A binder for this site on a methyl-accepting chemotaxis protein from Peribacillus has to cover a long stretch of helical surface where hydrocarbon side chains lie among polar and charged ones. The chemical problem is to bury the greasy parts without stripping water from groups that then find no partner. The structures and changes in binding described here all come from computation, not experiment.

Target sequence: MAAISQETSSATQLMANKVGEIHDFTQKGSEIAIHAEGKSNEGVKLLQGLEKRLVKTQEQMTIISKDMEQLSNTSKEIERIVTIITSIAEQTNLLALNAAIEAARAGENGKGFAVVAGEVRKLSERLICILINNSIEYL

Starting minibinder: MNEEFEELAEEAERIARMLEEVEEEEEEDDDDDDDGGESIRRILSILSLAVPVLLLALLLAAFPFSHHS

Co-folded model of the target and the binder:
């Protein structure tokens, strides 16, 4: 009777200690779960913020893409216009050369016209130079 | 860029005025030299086309650069 009562008391104490250990593990598990939930909530907020930023970035990329397409089309139009203007300036230079030749053939009567023809040639040469230089810089 | 084309356009206007002055001098001295008259009419034909065409070219050149900078 006495030995059995001593064994029962020791077993009861061991069970009480095990229950205490289980309670401590349960408390620790609860704290880990609360902390994990907090981290998960922070992650959701970060992902929502990132999603909003990605949407805005996509909208900005669409605008930039459209602007780049328009810029490309405009660049092609400028190139065509520069080619036409260069051709006109070259033809004008040749017209002025012809006018200078005719002015020389007219002698004294052509002296004033020779000066004007010289000025037209000079202006057309400057225009060609400017157009070539600017075309290089923007291409 | 537009400043360069504006300077050229001002020069083209100056050249246009020079041509008008030379034309007025020719009209004052018109003594019916037939060979001289034909040469001067060809010169006038050429220059009266060349100056406005060049001015138009300068205006067209200035327009694209002002819209695409």
């Amino acid at each position: 009777m006495a030995a059995i009562s001593q064994e029962t008391s020791s077993a009861t104490q061991l069970m009480a200690n095990k229950v205490g250990e289980i309670h401590d593990f349960t408390q620790k598990g609860s704290e880990i779960a609360i902390h994990a939930e907090g981290k998960s909530n922070e992650g959701v907020k970060l992902l929502q913020g990132l999603e909003k930023r990605l949407v805005k970035t996509q909208e900005q990329m669409t605008i930039i893409s459209k602007d780049m397409e328009q810029l490309s089309n405009t660049s092609k139009e400028i190139e065509r216009i520069v080619t036409i203007i260069t051709s006109i300036a070259e033809q004008t230079n040749l017209l002025a050369l012809n006018a200078a030749i005719e002015a020389a053939r007219a002698g004294e009567n052509g002296k004033g016209f020779a000066v004007v023809a010289g000025e037209v040639r000079k202006l057309s040469e400057r225009l060609i130079c400017i157009l070539i230089n600017n075309s290089i810089e923007y291409l | 860029m537009n400043e360069e084309f504006e300077e050229l356009a001002e020069e083209a206007e100056r050249i246009a005025r020079m041509l008008e002055e030379v034309e007025e001098e020719e009209e004052e001295d018109d003594d019916d030299d037939d060979d001289g008259g034909e040469s001067i009419r060809r010169i006038l034909s050429i220059l009266s086309l060349a100056v406005p065409v060049l001015l138009l070219a300068l205006l067209l050149a200035a327009f694209p650069f002002s819209h695409h900078s």

The binder meets the target with two helices. All substitutions are in the binder, and all residues numbered above 69 belong to the target. Each mutant is compared with the parent, the best design up to that point.

## Mutant 1: positions 4, 8 and 39

Glu4→Val, Leu8→Glu and Ser39→Asn together score far below the parent, and no reliable bound structure emerges. Glu4 and Ser39 only graze the target, whereas Leu8, on the first helix, rests against target Leu123, Arg126, Leu127 and Ile130. Putting a carboxylate into that largely nonpolar patch is the likeliest cost, though it is not tested alone.

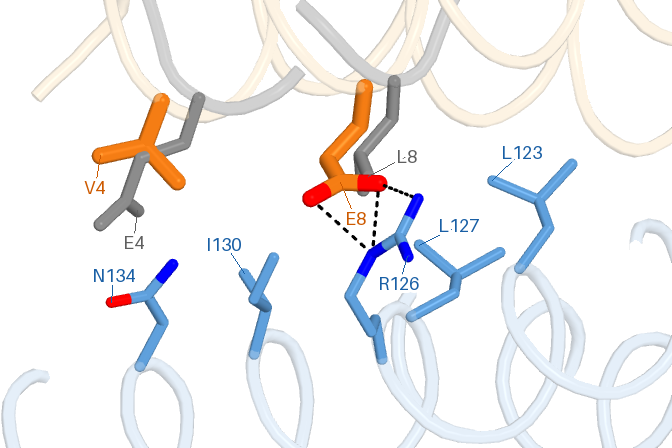
Leu8→Glu and Glu4→Val near target Leu123, Arg126, Leu127 and Ile130, with old side chains gray, new ones orange and target residues blue. These views use one predicted model apiece and draw its polar contacts as dashes; some don't hold up in repeat predictions, and the text doesn't count them.

## Mutant 2: positions 15, 46 and 65

With Ile15→Leu, Ile46→Arg and Phe65→Ile, predicted affinity is much lower and the binder's placement is uncertain. In the parent, Ile15 meets target Glu119, Val120 and Leu123, Ile46 covers Leu95 and Ala99, and Phe65 touches Tyr138. Arginine seems ill suited to the nonpolar spot at 46, but any of the substitutions could contribute.

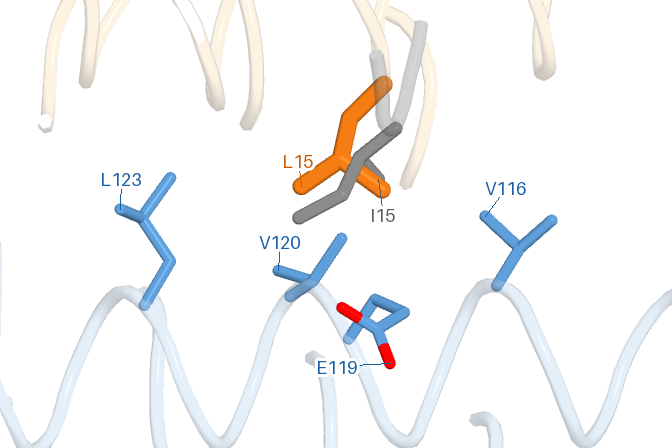
Ile15→Leu beside target Val116, Glu119, Val120 and Leu123.

## Mutant 3: positions 14, 44 and 47

Arg14→Tyr, Leu44→Val and Leu47→Ala are predicted to weaken binding severely, leaving no trustworthy model of the complex. Tyrosine cannot keep Arg14's salt bridge to target Glu119. The other substitutions trim hydrocarbon from the second helix, where Leu44 contacts target Phe113 and Leu47 contacts Ala99 and Val116. These losses cannot be separated here.

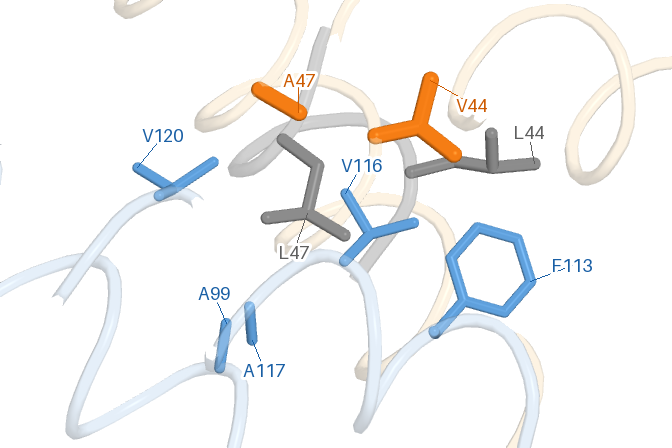
Leu47→Ala and Leu44→Val near target Ala99, Phe113 and Val116.

## Mutant 4: position 15

Ile15→Leu alone comes out behind in the prediction, again without a dependable placement. Leucine matches isoleucine in size but branches farther from the backbone, so the fit against target Val120 and Leu123 probably depends on shape. The drop is smaller than in mutant 2, suggesting that the other substitutions there added a cost.

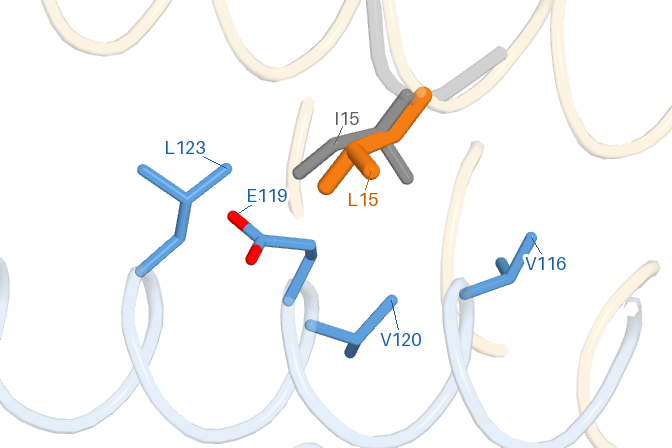
Ile15→Leu with target Glu119, Val120 and Leu123.

## Mutant 5: positions 19, 40 and 53

Leu19→Phe, Ile40→Arg and Val53→Gln are predicted to strengthen binding, and this mutant becomes the parent. Val53 hardly reaches target Ile88 and Thr92, but the longer glutamine lies against Ile88 and hydrogen bonds to Thr92. Phe19 keeps leucine's contacts with target Phe113 and Val116, while Arg40 keeps Phe113 and gives up Asn109. Binder Leu49 gains target Leu95, and Leu54 trades Thr92 for Val120. The new hydrogen bond is a plausible contributor, although the gain belongs to the set.

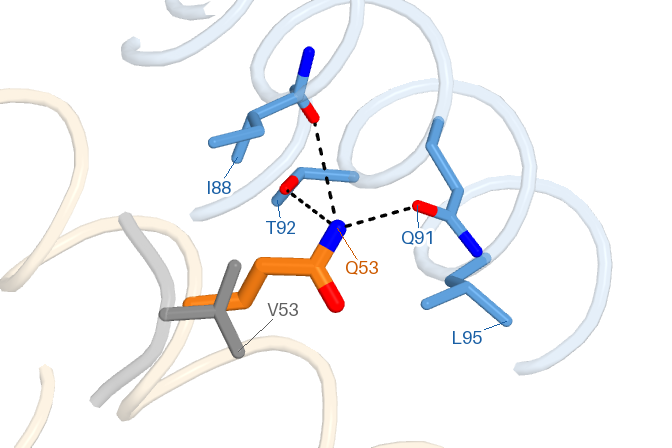
Val53→Gln among target Ile88, Gln91, Thr92 and Leu95.

## Mutant 6: position 54

Predicted affinity is far lower with Leu54→Lys, and the model finds no convincing complex. Leu54 sits against target Val120, Leu123 and Ser124, none of which can balance a positive charge. Burying lysine's ammonium group there would probably cost its hydration with little in return.

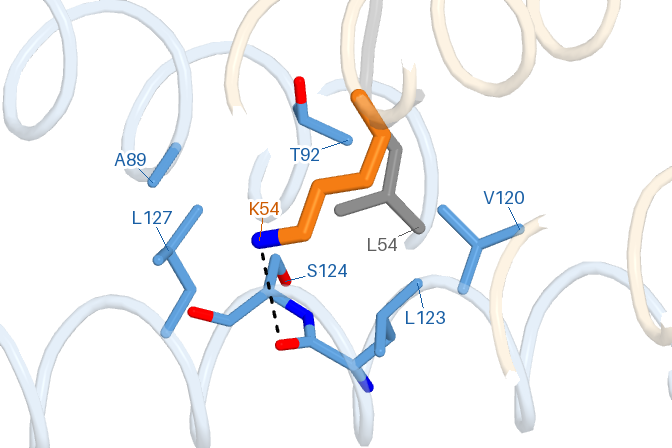
Leu54→Lys near target Thr92, Val120, Leu123 and Ser124.

## Mutant 7: position 58

Leu58→Ile scores above the parent and is carried forward. Leucine contacts target Leu127, while isoleucine reaches Leu123 as well, so its branching appears to suit this surface. Elsewhere, binder Glu7 gains a salt bridge to target Arg126 and Phe65 reaches Asn134, while Phe5 loses Leu127. A small resettling of the interface may be part of the benefit.

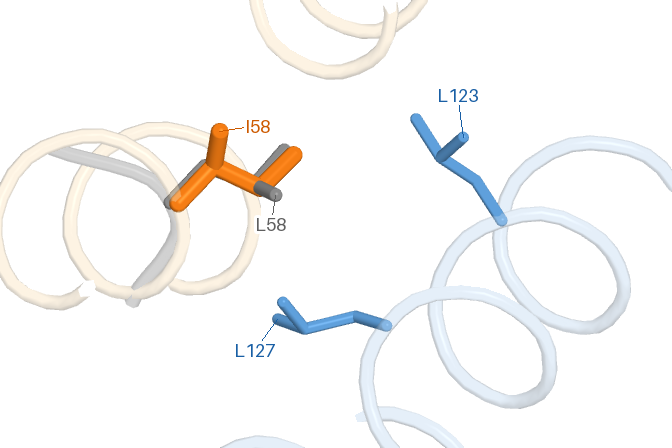
Leu58→Ile against target Leu123 and Leu127.

## Mutant 8: position 18

Met18→Arg leaves predicted affinity about the same, and the parent stays. Methionine touches target Val116 and Glu119. Arginine lies along Val115 and Val116 and forms a salt bridge with Glu119, and binder Glu11 no longer sits close to that like charge. These attractive changes bring no net gain, perhaps because water competes for the charges.

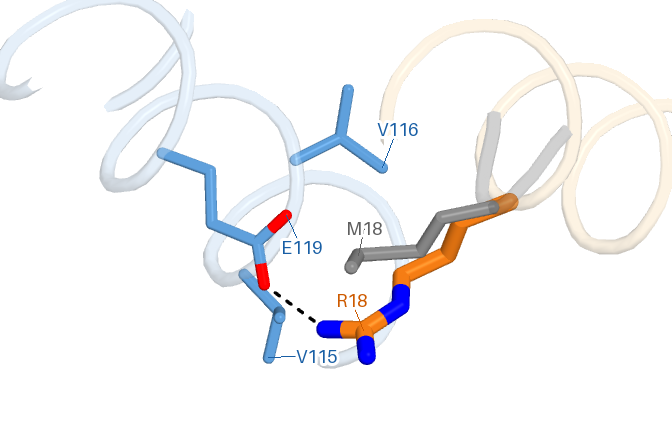
Met18→Arg beside target Val115, Val116 and Glu119.

## Mutant 9: positions 4, 50 and 53

The combination of Glu4→Trp, Ala50→Ser and Gln53→Lys falls far behind in the prediction. In the current parent, Gln53 hydrogen bonds to target Gln91, Thr92 and the backbone of Ile88, whereas lysine only brushes them. Ser50 loosens alanine's contact with target Leu95, and Trp4 gains contact with Ile130. Losing the glutamine's network probably matters, though the serine may also cost something.

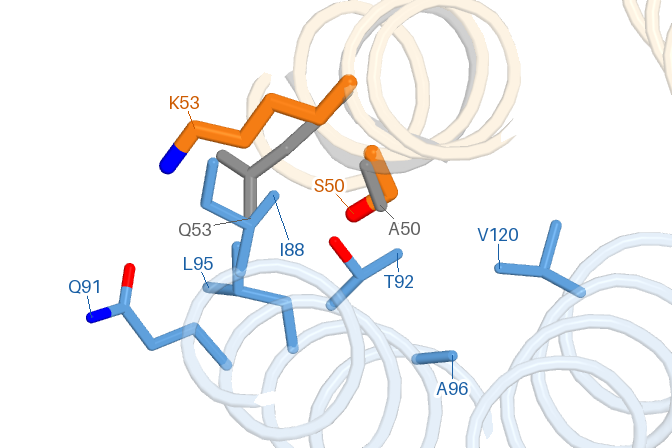
Gln53→Lys and Ala50→Ser near target Ile88, Gln91, Thr92 and Leu95.

## Mutant 10: positions 26, 42 and 61

Glu26→Ser, Arg42→Glu and Ala61→Asp score below the parent. Ser26 still touches target Phe113, but Glu42 replaces a salt bridge to target Glu102 with a like charge, and Asp61 puts a carboxylate against nonpolar Ile85. Binder Phe65 also loses target Asn134 and Tyr138, while Asp33 gains a hydrogen bond to Asn109. Either new acid could explain the decline.

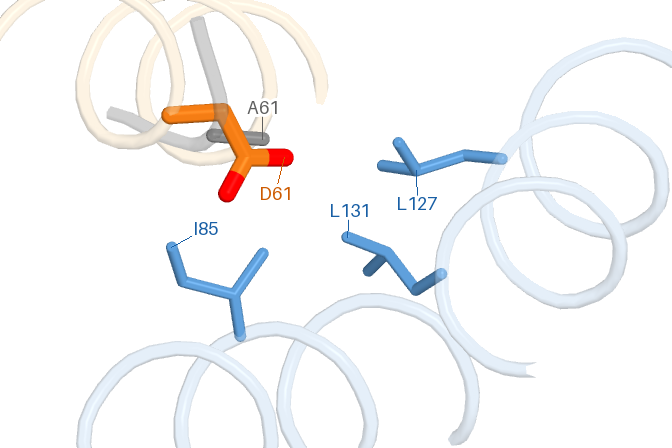
Ala61→Asp near target Ile85, Leu127 and Leu131.

## Mutant 11: positions 5, 26 and 58

For Phe5→Ile, Glu26→Ala and Ile58→Leu, predicted affinity is lower. Ile5 and Ala26 retain their contacts with target Ile130 and Phe113, respectively. Returning to leucine at 58 gives up target Leu123, and the Glu7 salt bridge to Arg126 disappears too, as does Ile15's contact with Val120. This largely mirrors mutant 7 and is consistent with a preference for isoleucine at 58.

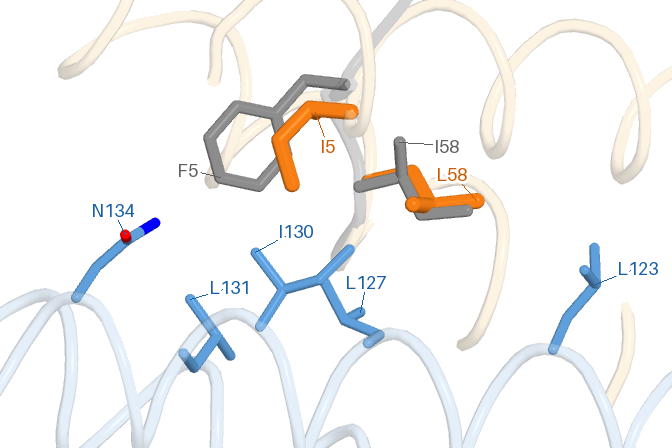
Phe5→Ile and Ile58→Leu with target Leu123, Leu127 and Ile130.

## Mutant 12: positions 5, 42 and 47

Phe5→Met, Arg42→Phe and Leu47→Ala score far below the parent, with no reliable placement. They change the contact with target Ile130, remove the bridge to Glu102 and shorten a leucine that spans Ala99, Phe113, Val116 and Ala117. Mutant 3 also carries Leu47→Ala and fares similarly, which points to a cavity at 47 without proving it.

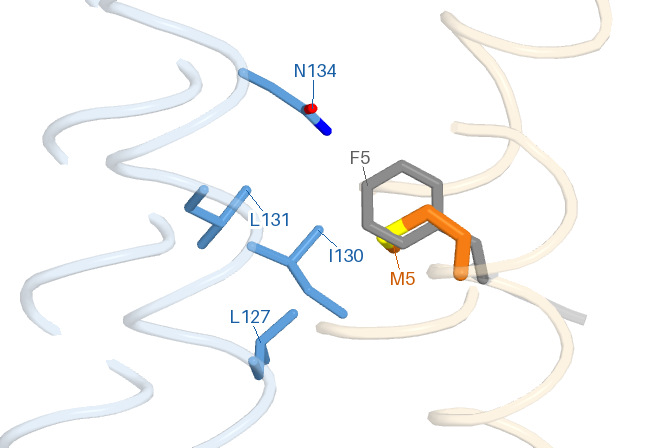
Phe5→Met, overlaid on the parent's bound position, near target Leu127, Ile130, Leu131 and Asn134.

## Mutant 13: position 65

Phe65→Tyr comes out level in the prediction and is not kept. Phenylalanine rests on target Asn134 and Tyr138, while tyrosine only skims these and Val82. The looser contact has no evident cost, suggesting some latitude near the binder's end.

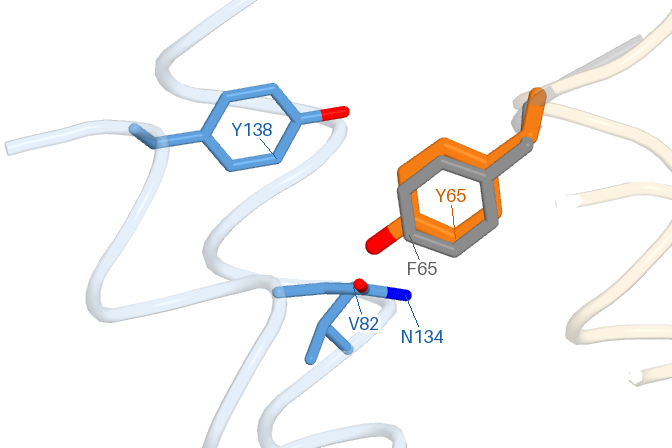
Phe65→Tyr near target Val82, Asn134 and Tyr138.

## Mutant 14: positions 22, 49 and 57

Val22→Thr, Leu49→Tyr and Ala57→Ile make little difference to predicted binding, so the parent stands. Thr22 stays on target Gly112 and Phe113, and Tyr49 on Leu95. Ile57 presses against target Ile88, Ala89 and Leu127, where alanine made only glancing contact. However, binder Gln53 loses its hydrogen bonds to Gln91 and the Ile88 backbone, and Leu60 loses Ile85, so gains and losses may cancel.

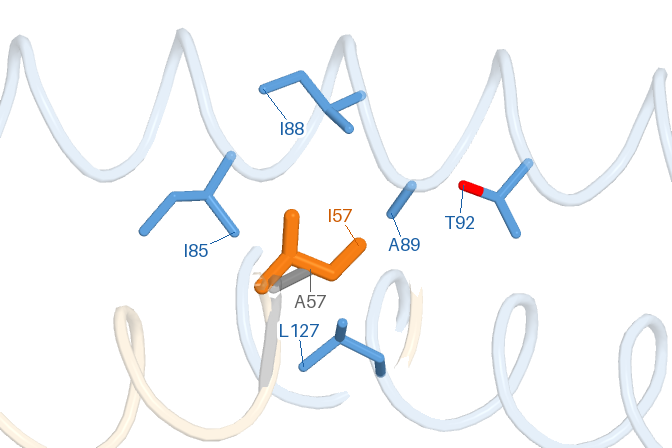
Ala57→Ile among target Ile85, Ile88, Ala89 and Leu127.

## Mutant 15: positions 7, 32 and 42

Glu7→Tyr, Asp32→Ser and Arg42→Asn score about the same as the parent and are set aside. Tyr7 and Asn42 still touch target Arg126 and Glu102, respectively, but both salt bridges are gone. Loop position 32 has no stable contact either way. Neither bridge seems essential, so the losses in mutants 10 and 12 probably involve more than a missing ion pair.

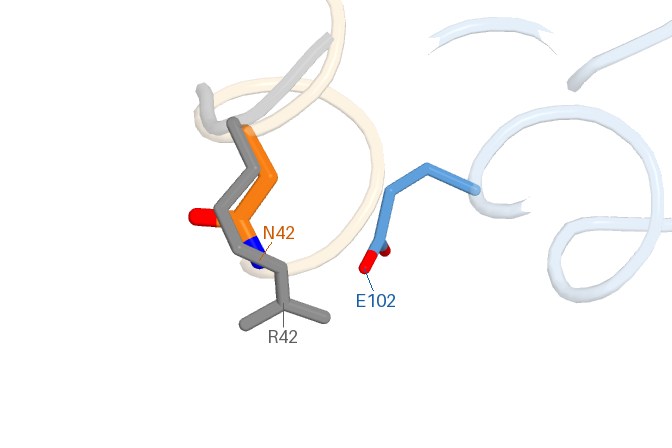
Arg42→Asn beside target Glu102.

## Mutant 16: positions 15, 54 and 60

Ile15→Val, Leu54→Phe and Leu60→Gln are predicted to weaken binding greatly. Both Val15 and Phe54 lose contact with target Val120, though the ring reaches Leu127, and Gln60 remains on Ile85. Binder Gln53 loses hydrogen bonds to Thr92 and the Ile88 backbone, and Ile58 loses Leu123. Despite some new contacts elsewhere, the pattern suggests that a bulky ring at 54 displaces its neighbors, with the shorter valine possibly adding to the loss.

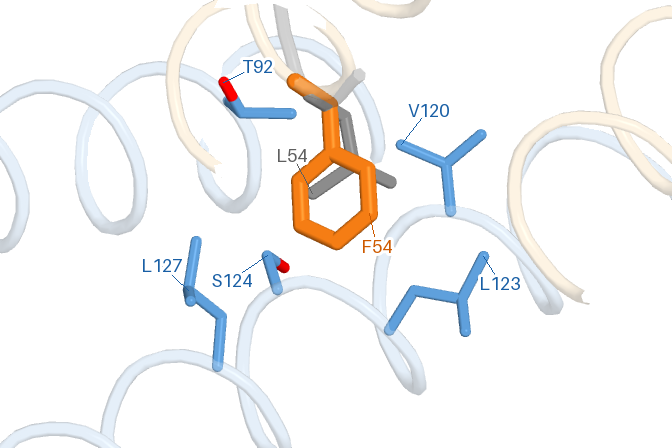
Leu54→Phe among target Thr92, Val120, Leu123, Ser124 and Leu127.

## Mutant 17: position 44

With Leu44→Ala, predicted affinity is essentially unchanged, and the parent is retained. Alanine still touches target Phe113, and binder Arg40 gains contact and a hydrogen bond with target Asn109. Bulk at 44 appears dispensable, making Leu44→Val a less likely cause of the drop in mutant 3.

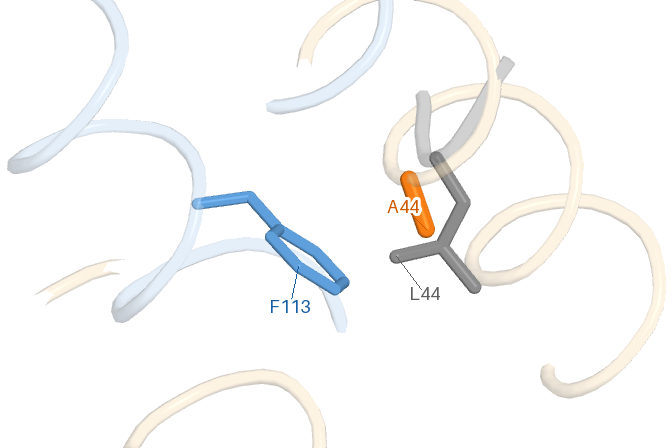
Leu44→Ala against target Phe113.

## Mutant 18: positions 12, 53 and 60

Ala12→Pro, Gln53→Tyr and Leu60→Met come out far behind in the prediction, without a credible bound structure. Ala12 scarcely contacts target Leu123, but proline there could kink the first helix. Tyrosine is unlikely to reproduce glutamine's hydrogen bonds to target Ile88, Gln91 and Thr92. Both are stronger suspects than methionine replacing the leucine on Ile85.

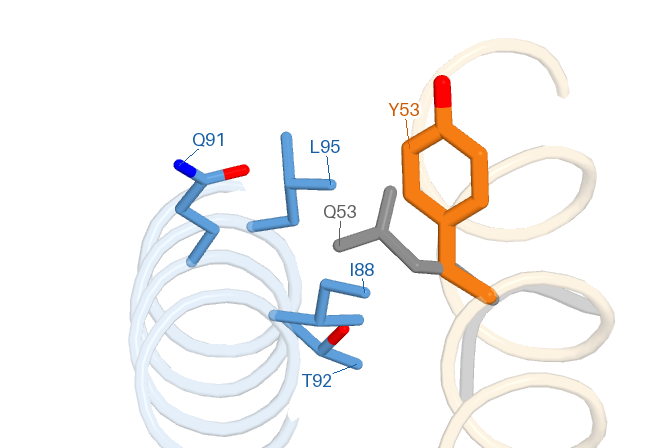
Gln53→Tyr near target Ile88, Gln91, Thr92 and Leu95.

## Mutant 19: positions 36, 43 and 64

Gly36→Asp, Ile43→Ala and Pro64→Leu score above the parent and are kept. Asp36 touches target Ala106, where glycine had no lasting contact, and Leu64 settles onto Ile78 and Ile81, which proline only grazed. Ala43 retains isoleucine's contacts with target Glu102, Ala103 and Phe113. Its smaller size may let the helix approach more closely, since binder Ser39 now hydrogen bonds to Glu102 and meets Arg105 and Ala106. No mutant separates these contributions.

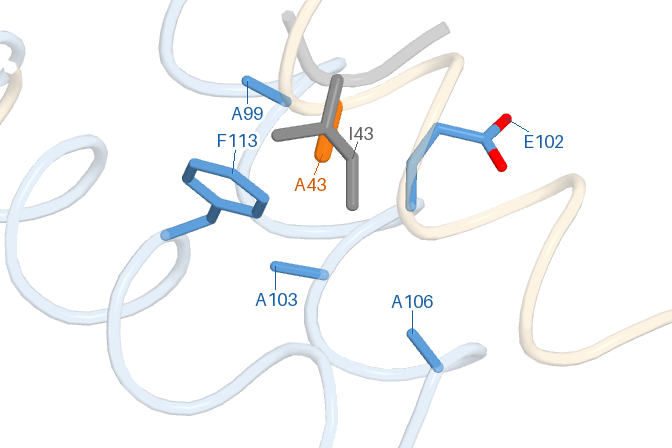
Ile43→Ala among target Ala99, Glu102, Ala103, Ala106 and Phe113.

## What the predictions favor

Mutant 19 is the best design overall, with a confidently modelled interface and predicted affinity far higher than at the start. It carries Leu19→Phe, Gly36→Asp, Ile40→Arg, Ile43→Ala, Val53→Gln, Leu58→Ile and Pro64→Leu.

Final sequence: MNEEFEELAEEAERIARMFEEVEEEEEEDDDDDDDDGESRRRALSILSLAVPQLLLAILLAAFLFSHHS

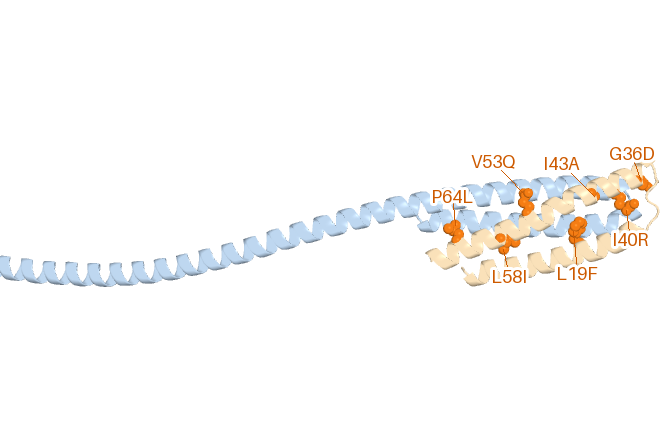
The final complex, with the target pale blue, the binder pale orange and side chains that differ from the start as orange spheres.

The predictions favor closely fitted aliphatic side chains along target Val120, Leu123 and Leu127. Single substitutions support isoleucine over leucine at binder positions 15 and 58, and leucine over lysine at 54. Combined substitutions suggest keeping Leu8 against target Leu127 and Ile130, Leu47 among Ala99, Phe113 and Val116, and Gln53 for hydrogen bonds around Gln91 and Thr92. Phe19, a small residue at 43 and Leu64 all belong to favored sets, though their separate worth is unknown.

Positions 18, 44 and 65 accept the alternatives tried singly, and the salt bridges at 7, 18 and 42 seem to add little. The things to avoid appear to be charges on nonpolar patches, a cavity at 47, a ring at 54, proline within the first helix and replacements that break Gln53's hydrogen bonds.